# Designing a minibinder against MobA

The target is molybdopterin-guanine dinucleotide biosynthesis protein MobA from Corynebacterium.

Target sequence: MSFPANTSVIVLAGGKSERMGHDKAQVKVDGIRLFDATVANIPPQCEVVAVSPFELGFSPQVCESPAYGGPVAGIAAAVPKCSGALIAIMAVDAPAAPTLLAPMAKALSQHDADAVVISDGSHRNPLCSLWHAQALRQALDRLDRTRDIAAKRLLDHAKVVVLQGNGAEQDYDTPEQLRSLGRISF

Starting binder: MSRAERERERRRRQYREIFENLLARLRALRELLRSDPGRAEYYRSAIRYVRRALRAVARALRE

Backbone model:
């Protein structure tokens, strides 16, 4: 396996869904939590840091205080727990996205860049990205605040390579999208 | 092959992949526990998590 072992993966595992009446951390597809499906796709040698206000039975787990400060606040809370030279940002909304980490690491190694960000052809997704750890810390330091900040703000002054996804980046945000994967429960 | 059978076959393949990936993760964590004892608490906690996740996936494969 050629994937660099010195990588930490932040898994954003939270977010209220008013339509389902539950936090995304609680969502199961055929009895399997979205979080568990996401972790299963992360290369096993990577360190994982989970972000959620709900106990996932996972360590290390952090949450921004107070909870529900948005993804940038969650990332900021998780970065101090990351020991890798590279830091990936992933979300349980796209449980297959971690399969893209190998090509992202290759792209990052081939360019003089701060980060690689996945595109679905229409939009870049900052929550599907791989960073040099120091560059991510600098991106966070440039922000006036981390709460209620659009994730795209992380990219504002970063040298970014955009990599086209292969479909693994597909997110599942609505009950209809989640039902396409199987039976939903909590 | 019917639509229902095709969908069930696809779901079983997905869950087999998840199971095998978690099993590979368990093996990697056990090796790290042996080779990097300075972080033993982290690896033991991660192993406990992976065992619970494997049970959940095994149950889903039976249903």
């Amino acid at each position: 396996m050629s994937f660099p072992a010195n990588t930490s993966v932040i898994v954003l595992a939270g977010g209220k869904s008013e339509r389902m009446g539950h936090d995304k951390a609680q969502v199961k597809v055929d009895g399997i939590r979205l979080f568990d499906a996401t972790v299963a796709n992360i290369p096993p040698q990577c360190e994982v840091v989970a972000v959620s206000p709900f106990e996932l039975g996972f360590s290390p787990q952090v949450c921004e205080s107070p909870a529900y400060g948005g993804p940038v606040a969650g990332i900021a809370a998780a970065v101090p727990k990351c020991s890798g030279a590279l830091i990936a940002i992933m979300a349980v909304d796209a449980p297959a996205a971690p399969t893209l980490l190998a090509p992202m690491a290759k792209a990052l190694s081939q360019h003089d860049a701060d980060a690689v960000v996945i595109s679905d052809g229409s939009h870049r997704n900052p929550l599907c990205s791989l960073w040099h750890a120091q560059a991510l810390r600098q991106a966070l330091d440039r922000l006036d605040r981390t709460r209620d900040i659009a994730a795209k703000r992380l990219l504002d002054h970063a040298k970014v390579v955009v990599l086209q996804g292969n479909g693994a980046e597909q997110d599942y945000d609505t009950p209809e999208q989640l039902r396409s994967l199987g039976r939903i429960s909590f | 092959m019917s639509r229902a059978e095709r969908e069930r076959e696809r779901r079983r393949r997905q869950y087999r992949e998840i199971f095998e990936n978690l099993l590979a993760r368990l093996r990697a964590l056990r090796e790290l526990l042996r080779s990097d004892p300075g972080r033993a608490e982290y690896y033991r906690s991660a192993i406990r998590y992976v065992r619970r996740a494997l049970r959940a996936v095994a149950r889903a494969l039976r249903e």

All structures and binding changes here are computed, not measured, and reflect how a structure prediction model rates each mutant's interface.

## 1. L22Y

What happens when L22Y puts an aromatic ring on the binder's first helix? The result is a predicted loss. L22 rests against target A40; tyrosine keeps that contact and adds packing and a backbone hydrogen bond with target D36. However, binder R25 loses its packing against target V39, so the larger ring may disturb its neighbour.

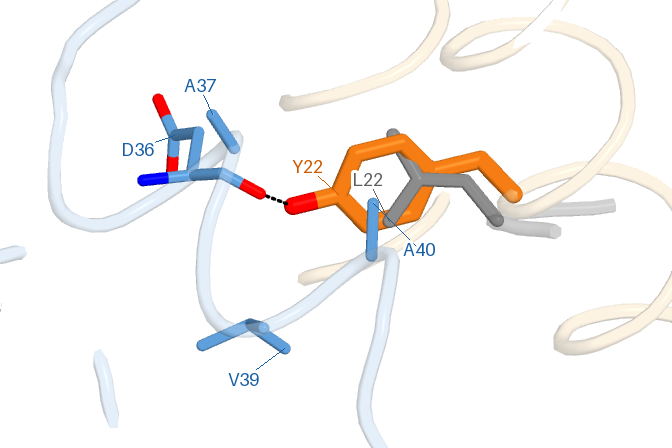
L22Y beside target D36, A37, V39 and A40, with the old side chain gray, the new orange and the target blue. Dashes in these pictures mark polar contacts in a single prediction; the text counts only contacts that most of the models share.

## 2. Y15E

How does an acid fare on the same helix, with Y15E? It brings a large predicted gain, and this mutant becomes the parent. Glutamate still lies against target D30 and I32, but trades a hydrogen bond to D30 for a normally unfavorable meeting of negative charges. New contacts, binder I18 with target I32 and binder A60 with target G31, suggest that the helices settle better.

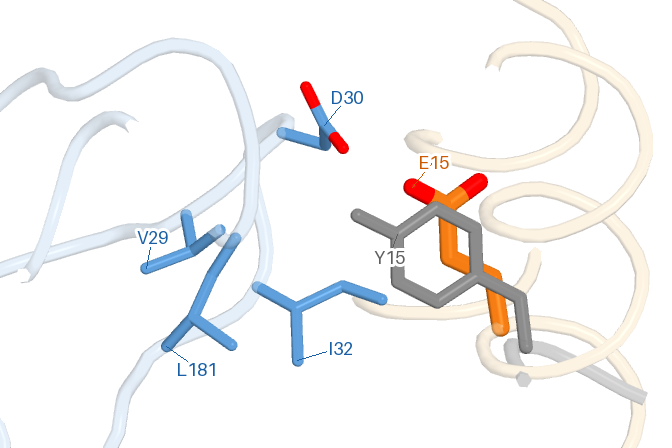
Y15E with target V29, D30, I32 and L181.

## 3. E15V, F19Y, S45A, A60L

What if E15V, F19Y, S45A and A60L alter both helices? The set is predicted to be tolerated, without displacing the parent. Valine keeps target I32 but leaves D30, while leucine meets target G31 and I32 as alanine did. Binder positions 19 and 45 make little or no contact either way.

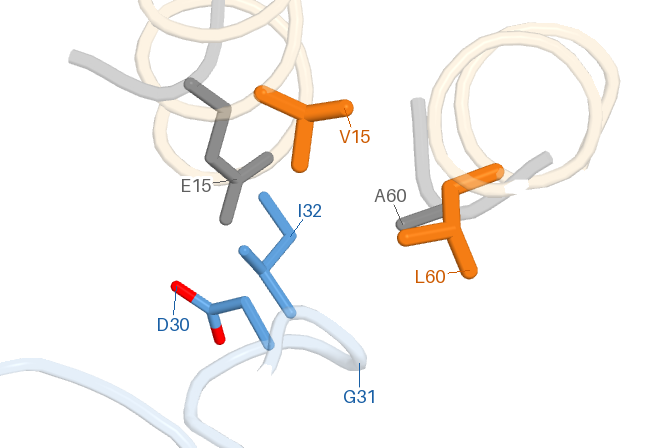
A60L and E15V near target D30, G31 and I32.

## 4. R25F, L29M, V57F

Do the hydrophobic replacements R25F, L29M and V57F suit this surface? They cause a large predicted loss, and the binder cannot be placed reliably. In the parent, R25 hydrogen-bonds to the backbone of target I42, which phenylalanine's side chain cannot do. Crowding where binder V57 met target I32 is another possible cause.

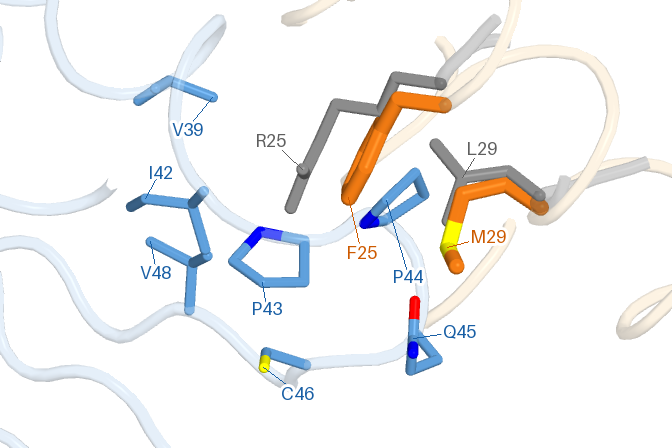
R25F and L29M overlaid on the parent's pose, near target V39, I42 and P44.

## 5. R3E, R30Q, A60L

What follows when R3E and R30Q remove two arginines alongside A60L? The combination is predicted to be damaging. Binder positions 3 and 30 have no stable target contact before or after. L60 keeps alanine's partners, but binder E15 loses target I32 and binder I18 loses target A37, hinting at a shift of the first helix.

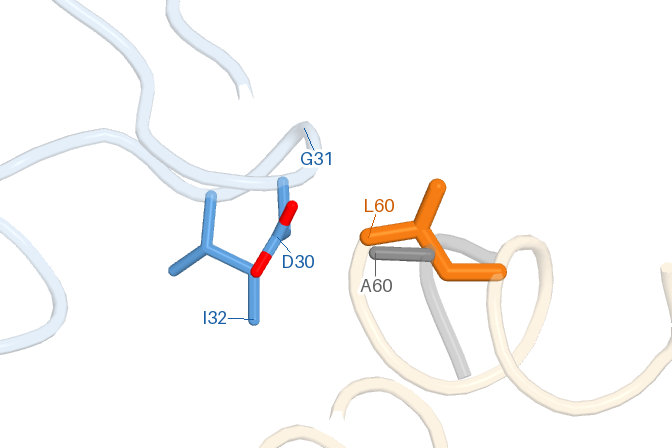
A60L beside target D30, G31 and I32.

## 6. E15T

Can a neutral side chain, through E15T, replace the glutamate? Here it gives a large predicted loss, with no dependable binding arrangement. Shorter, branched threonine may not reproduce glutamate's packing against target D30 and I32 in this parent, but the contacts do not explain so steep a drop.

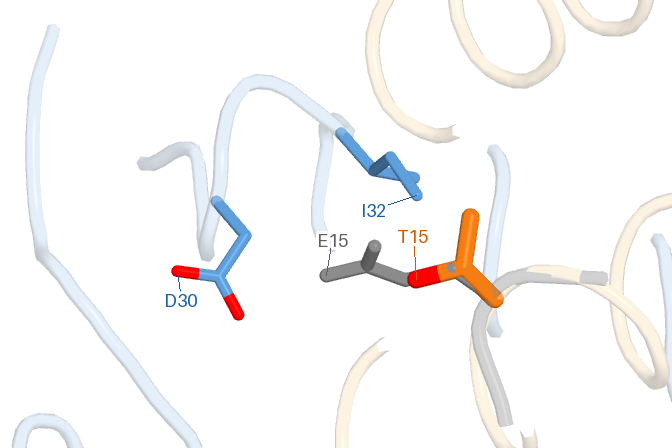
E15T superimposed on the parent's pose, with target D30 and I32.

## 7. E7N, R11K, R39Y, A53Y

How does the binder respond to E7N, R11K, R39Y and A53Y? Predicted binding falls sharply, and its placement becomes uncertain. The parent's R11 forms a salt bridge with target D30, and its loop residue R39 hydrogen-bonds to target S83. Both are replaced, while tyrosine adds bulk where binder A53 grazed target D36. No single mutation can be blamed.

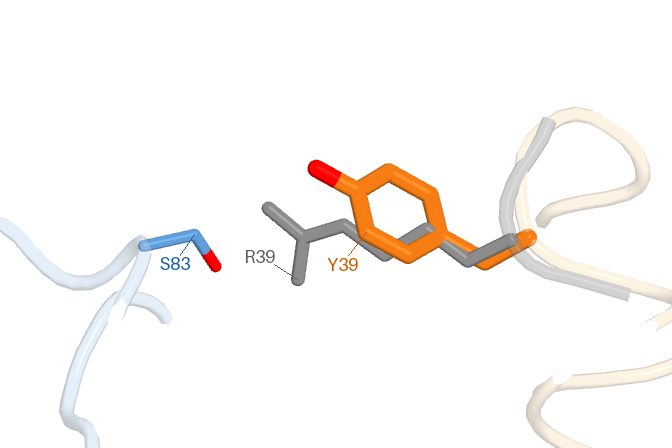
R39Y set onto the parent's pose, with target S83.

## 8. M1Q, N21L, A53M

What do M1Q, N21L and A53M do together? They are predicted to be strongly damaging. Binder position 1 stays off the interface, L21 only brushes target A40 where asparagine packed, and M53 now presses on target D36. The salt bridge to target D30 passes from binder R11 to R10, so the added bulk may shift the binder.

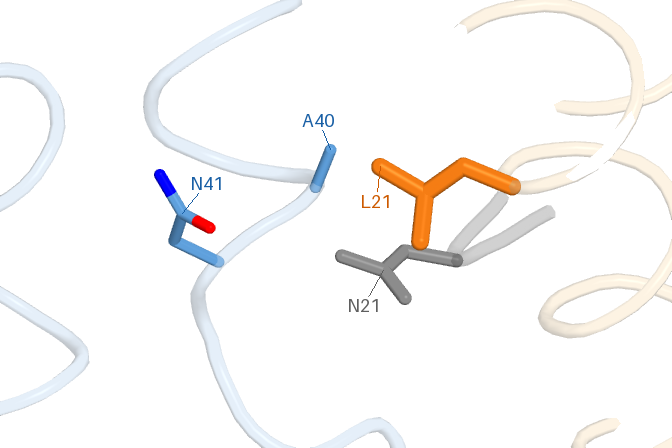
N21L with target A40 and N41.

## 9. N21L, L32M, R39Q

And if N21L comes with L32M and R39Q? The predicted loss is large, leaving no trustworthy pose. In the parent, N21 meets target A40, L32 skims target P44 and Q45, and R39 bonds to target S83. These modest contacts do not reveal the cause.

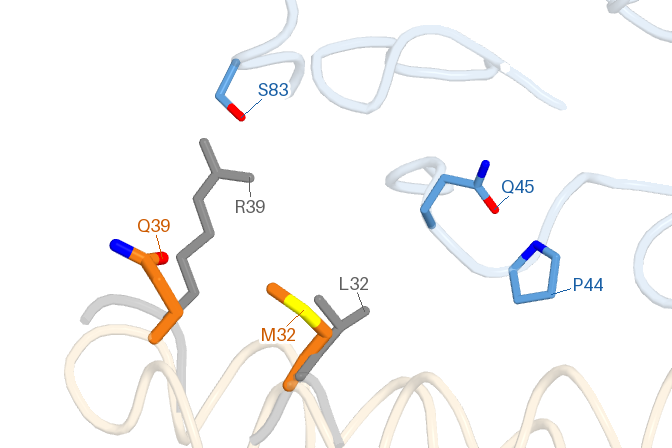
R39Q and L32M overlaid on the parent's pose, near target P44, Q45 and S83.

## 10. A60L

What does A60L do alone, near the end of the second helix? It produces a predicted loss. Leucine touches the same target residues as alanine, G31 and I32, while binder I18 again loses target A37. A small side chain probably lets the binder sit closer.

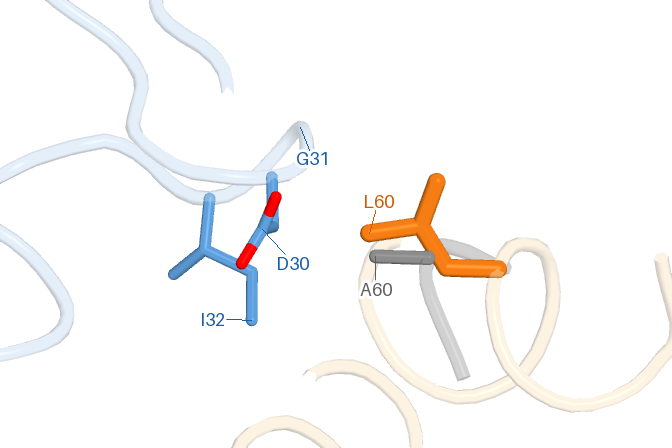
A60L with target D30, G31 and I32.

## 11. R6S, R39Y, A46Q

Where do R6S, R39Y and A46Q take the design? They yield a predicted gain, and all three enter the parent. Binder position 6 remains off the interface, and Y39 gives up arginine's bond to target S83. On the second helix, Q46 reaches what alanine could not, packing against target F58 and hydrogen-bonding to the backbone of target S59. Binder S45 now bonds to that backbone too. These bonds plausibly drive the gain, though A46Q is not tested alone.

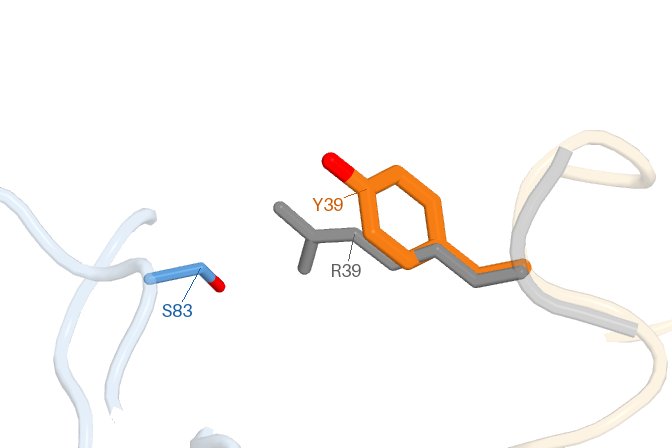
R39Y shown with target S83.

## 12. I18V, R25K, Y42F, Y49H

Are related side chains interchangeable in I18V, R25K, Y42F and Y49H? The set is predicted to be severely damaging, with no reliable placement. The parent's I18 packs against target I32 and A37, its R25 bonds to the backbone of target V39 and I42, and its Y42 to that of target V48. Its Y49 contacts target F35, V39 and F58 and bonds to D36. Each replacement reduces reach or hydrogen-bonding options, so several losses may add up.

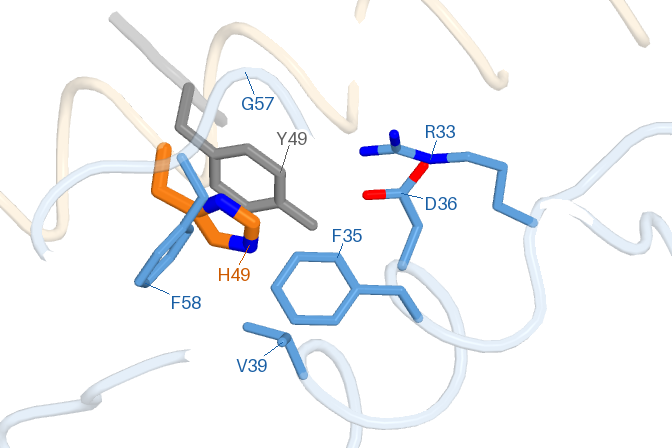
Y49H placed on the parent's pose, among target F35, D36, V39 and F58.

## 13. A60L

How does A60L behave in the current parent? It is again a predicted loss. Leucine adds target I32 to alanine's contact with G31, but binder E15 loses both target D30 and I32. Extra packing here seems to come at the first helix's expense.

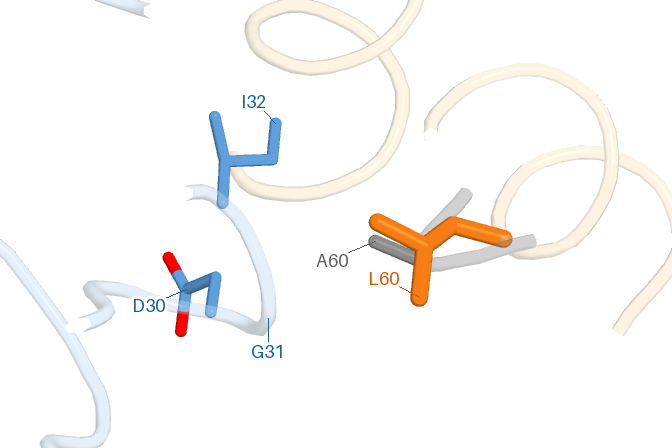
A60L next to target D30, G31 and I32.

## 14. E15D, L22V, R52K

What comes of shortening three side chains with E15D, L22V and R52K? Predicted binding is essentially unchanged, and the parent stays. Aspartate keeps glutamate's contacts, valine only just reaches target A40, and lysine drops arginine's bond to the backbone of target G57. That bond appears dispensable in this combination.

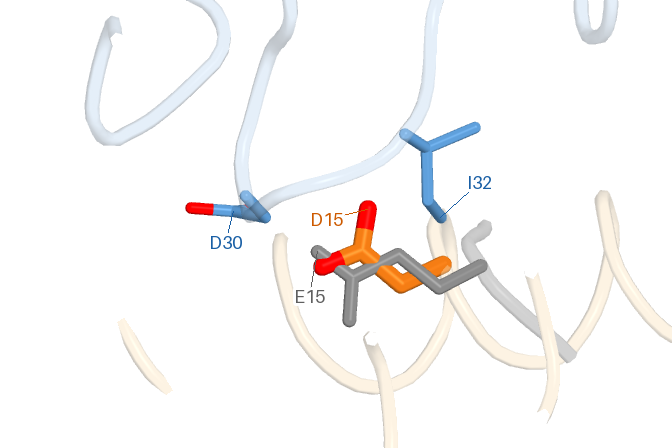
E15D beside target D30 and I32.

## 15. N21L

What is the effect of N21L by itself? It is predicted to be tolerated, though it is not kept. Leucine packs against target A40 as asparagine did, a reasonable match for a methyl group. This suggests that the losses in mutants 8 and 9 depended on their other mutations or their earlier parent.

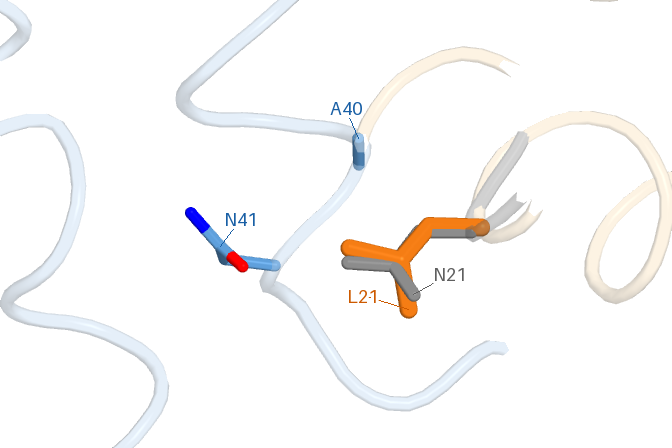
N21L near target A40 and N41.

## 16. R25L, S45Q, Q46I, A60N

How do R25L, S45Q, Q46I and A60N fare? A large predicted loss follows, and the pose is unresolved. Leucine and isoleucine side chains cannot make the hydrogen bonds that binder R25 and Q46 offered the target backbone. That is a likely cause, although enlarging binder positions 45 and 60 may contribute.

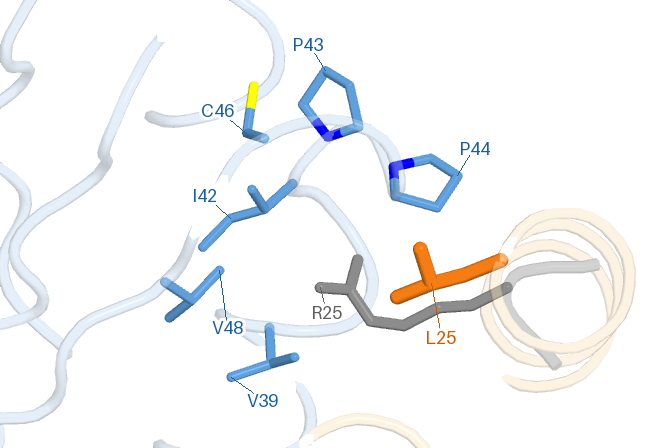
R25L superimposed on the parent's pose, near target V39, I42 and P44.

## 17. Y49R

What if Y49R puts a positive charge on the second helix? This is predicted to be highly damaging, leaving no credible pose. Arginine could in principle pair with target D36, tyrosine's hydrogen-bond partner. It probably cannot replace the ring's fit against hydrophobic target F35, V39 and F58.

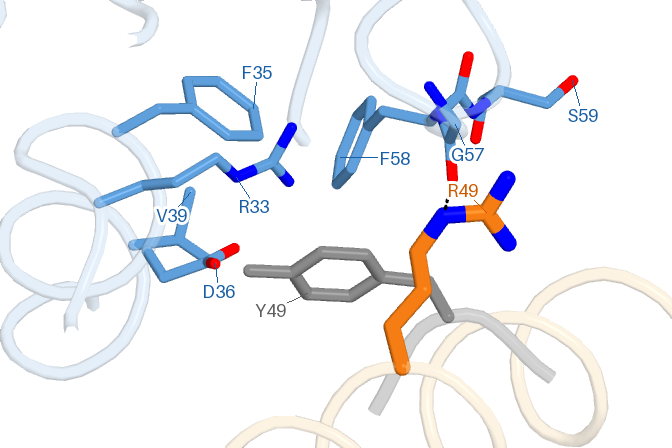
Y49R overlaid on the parent's pose, among target F35, D36, V39 and F58.

## 18. A4S, E15T, N21L, Y39N

What results from combining A4S, E15T, N21L and Y39N? The set is predicted to be advantageous and is kept. Binder T15 retains target I32 without placing a negative charge beside target D30, and L21 still meets target A40. Binder positions 4 and 39 make no lasting contact. Charge relief may help, but E15T alone gave a large predicted loss in an earlier parent, so its effect seems to depend on the surrounding sequence.

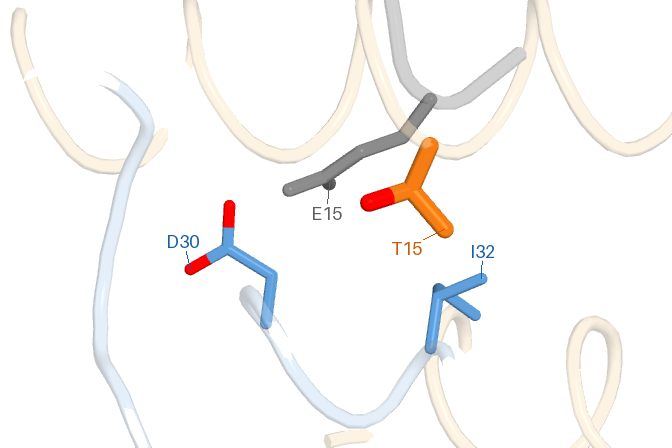
E15T with target D30 and I32.

## What MobA wants from a binder

Mutant 18 is the best overall, a large predicted gain over the start, from which it differs by A4S, R6S, Y15T, N21L, R39N and A46Q.

Final binder: MSRSESERERRRRQTREIFELLLARLRALRELLRSDPGNAEYYRSQIRYVRRALRAVARALRE

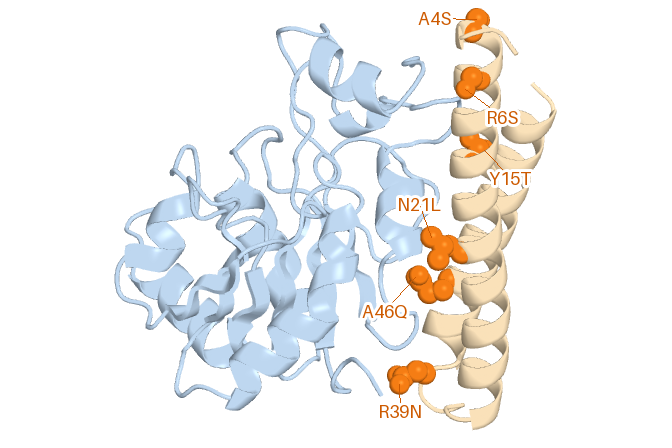
The final complex, with the target pale blue, the binder pale orange and side chains that differ from the start as orange spheres.

The predictions favor tyrosine at binder position 49, covering target F35, V39 and F58 while bonding to D36. They also favor hydrogen-bond partners for the target backbone: binder R25 for target V39 and I42, binder Y42 for target V48, and binder S45 and Q46 for target S59. Evidence for these four comes only from combined mutations.

Around them, binder T15, I18 and V57 cover target I32, binder L21 and L22 meet target A40, and binder R11 pairs with target D30. Position 15 does better with glutamate than tyrosine, and with threonine only in some surroundings.

The predictions disfavor extra bulk at binder positions 22 and 60, arginine at 49, and combinations that strip several backbone hydrogen bonds. A larger side chain can add a contact of its own while costing contacts elsewhere.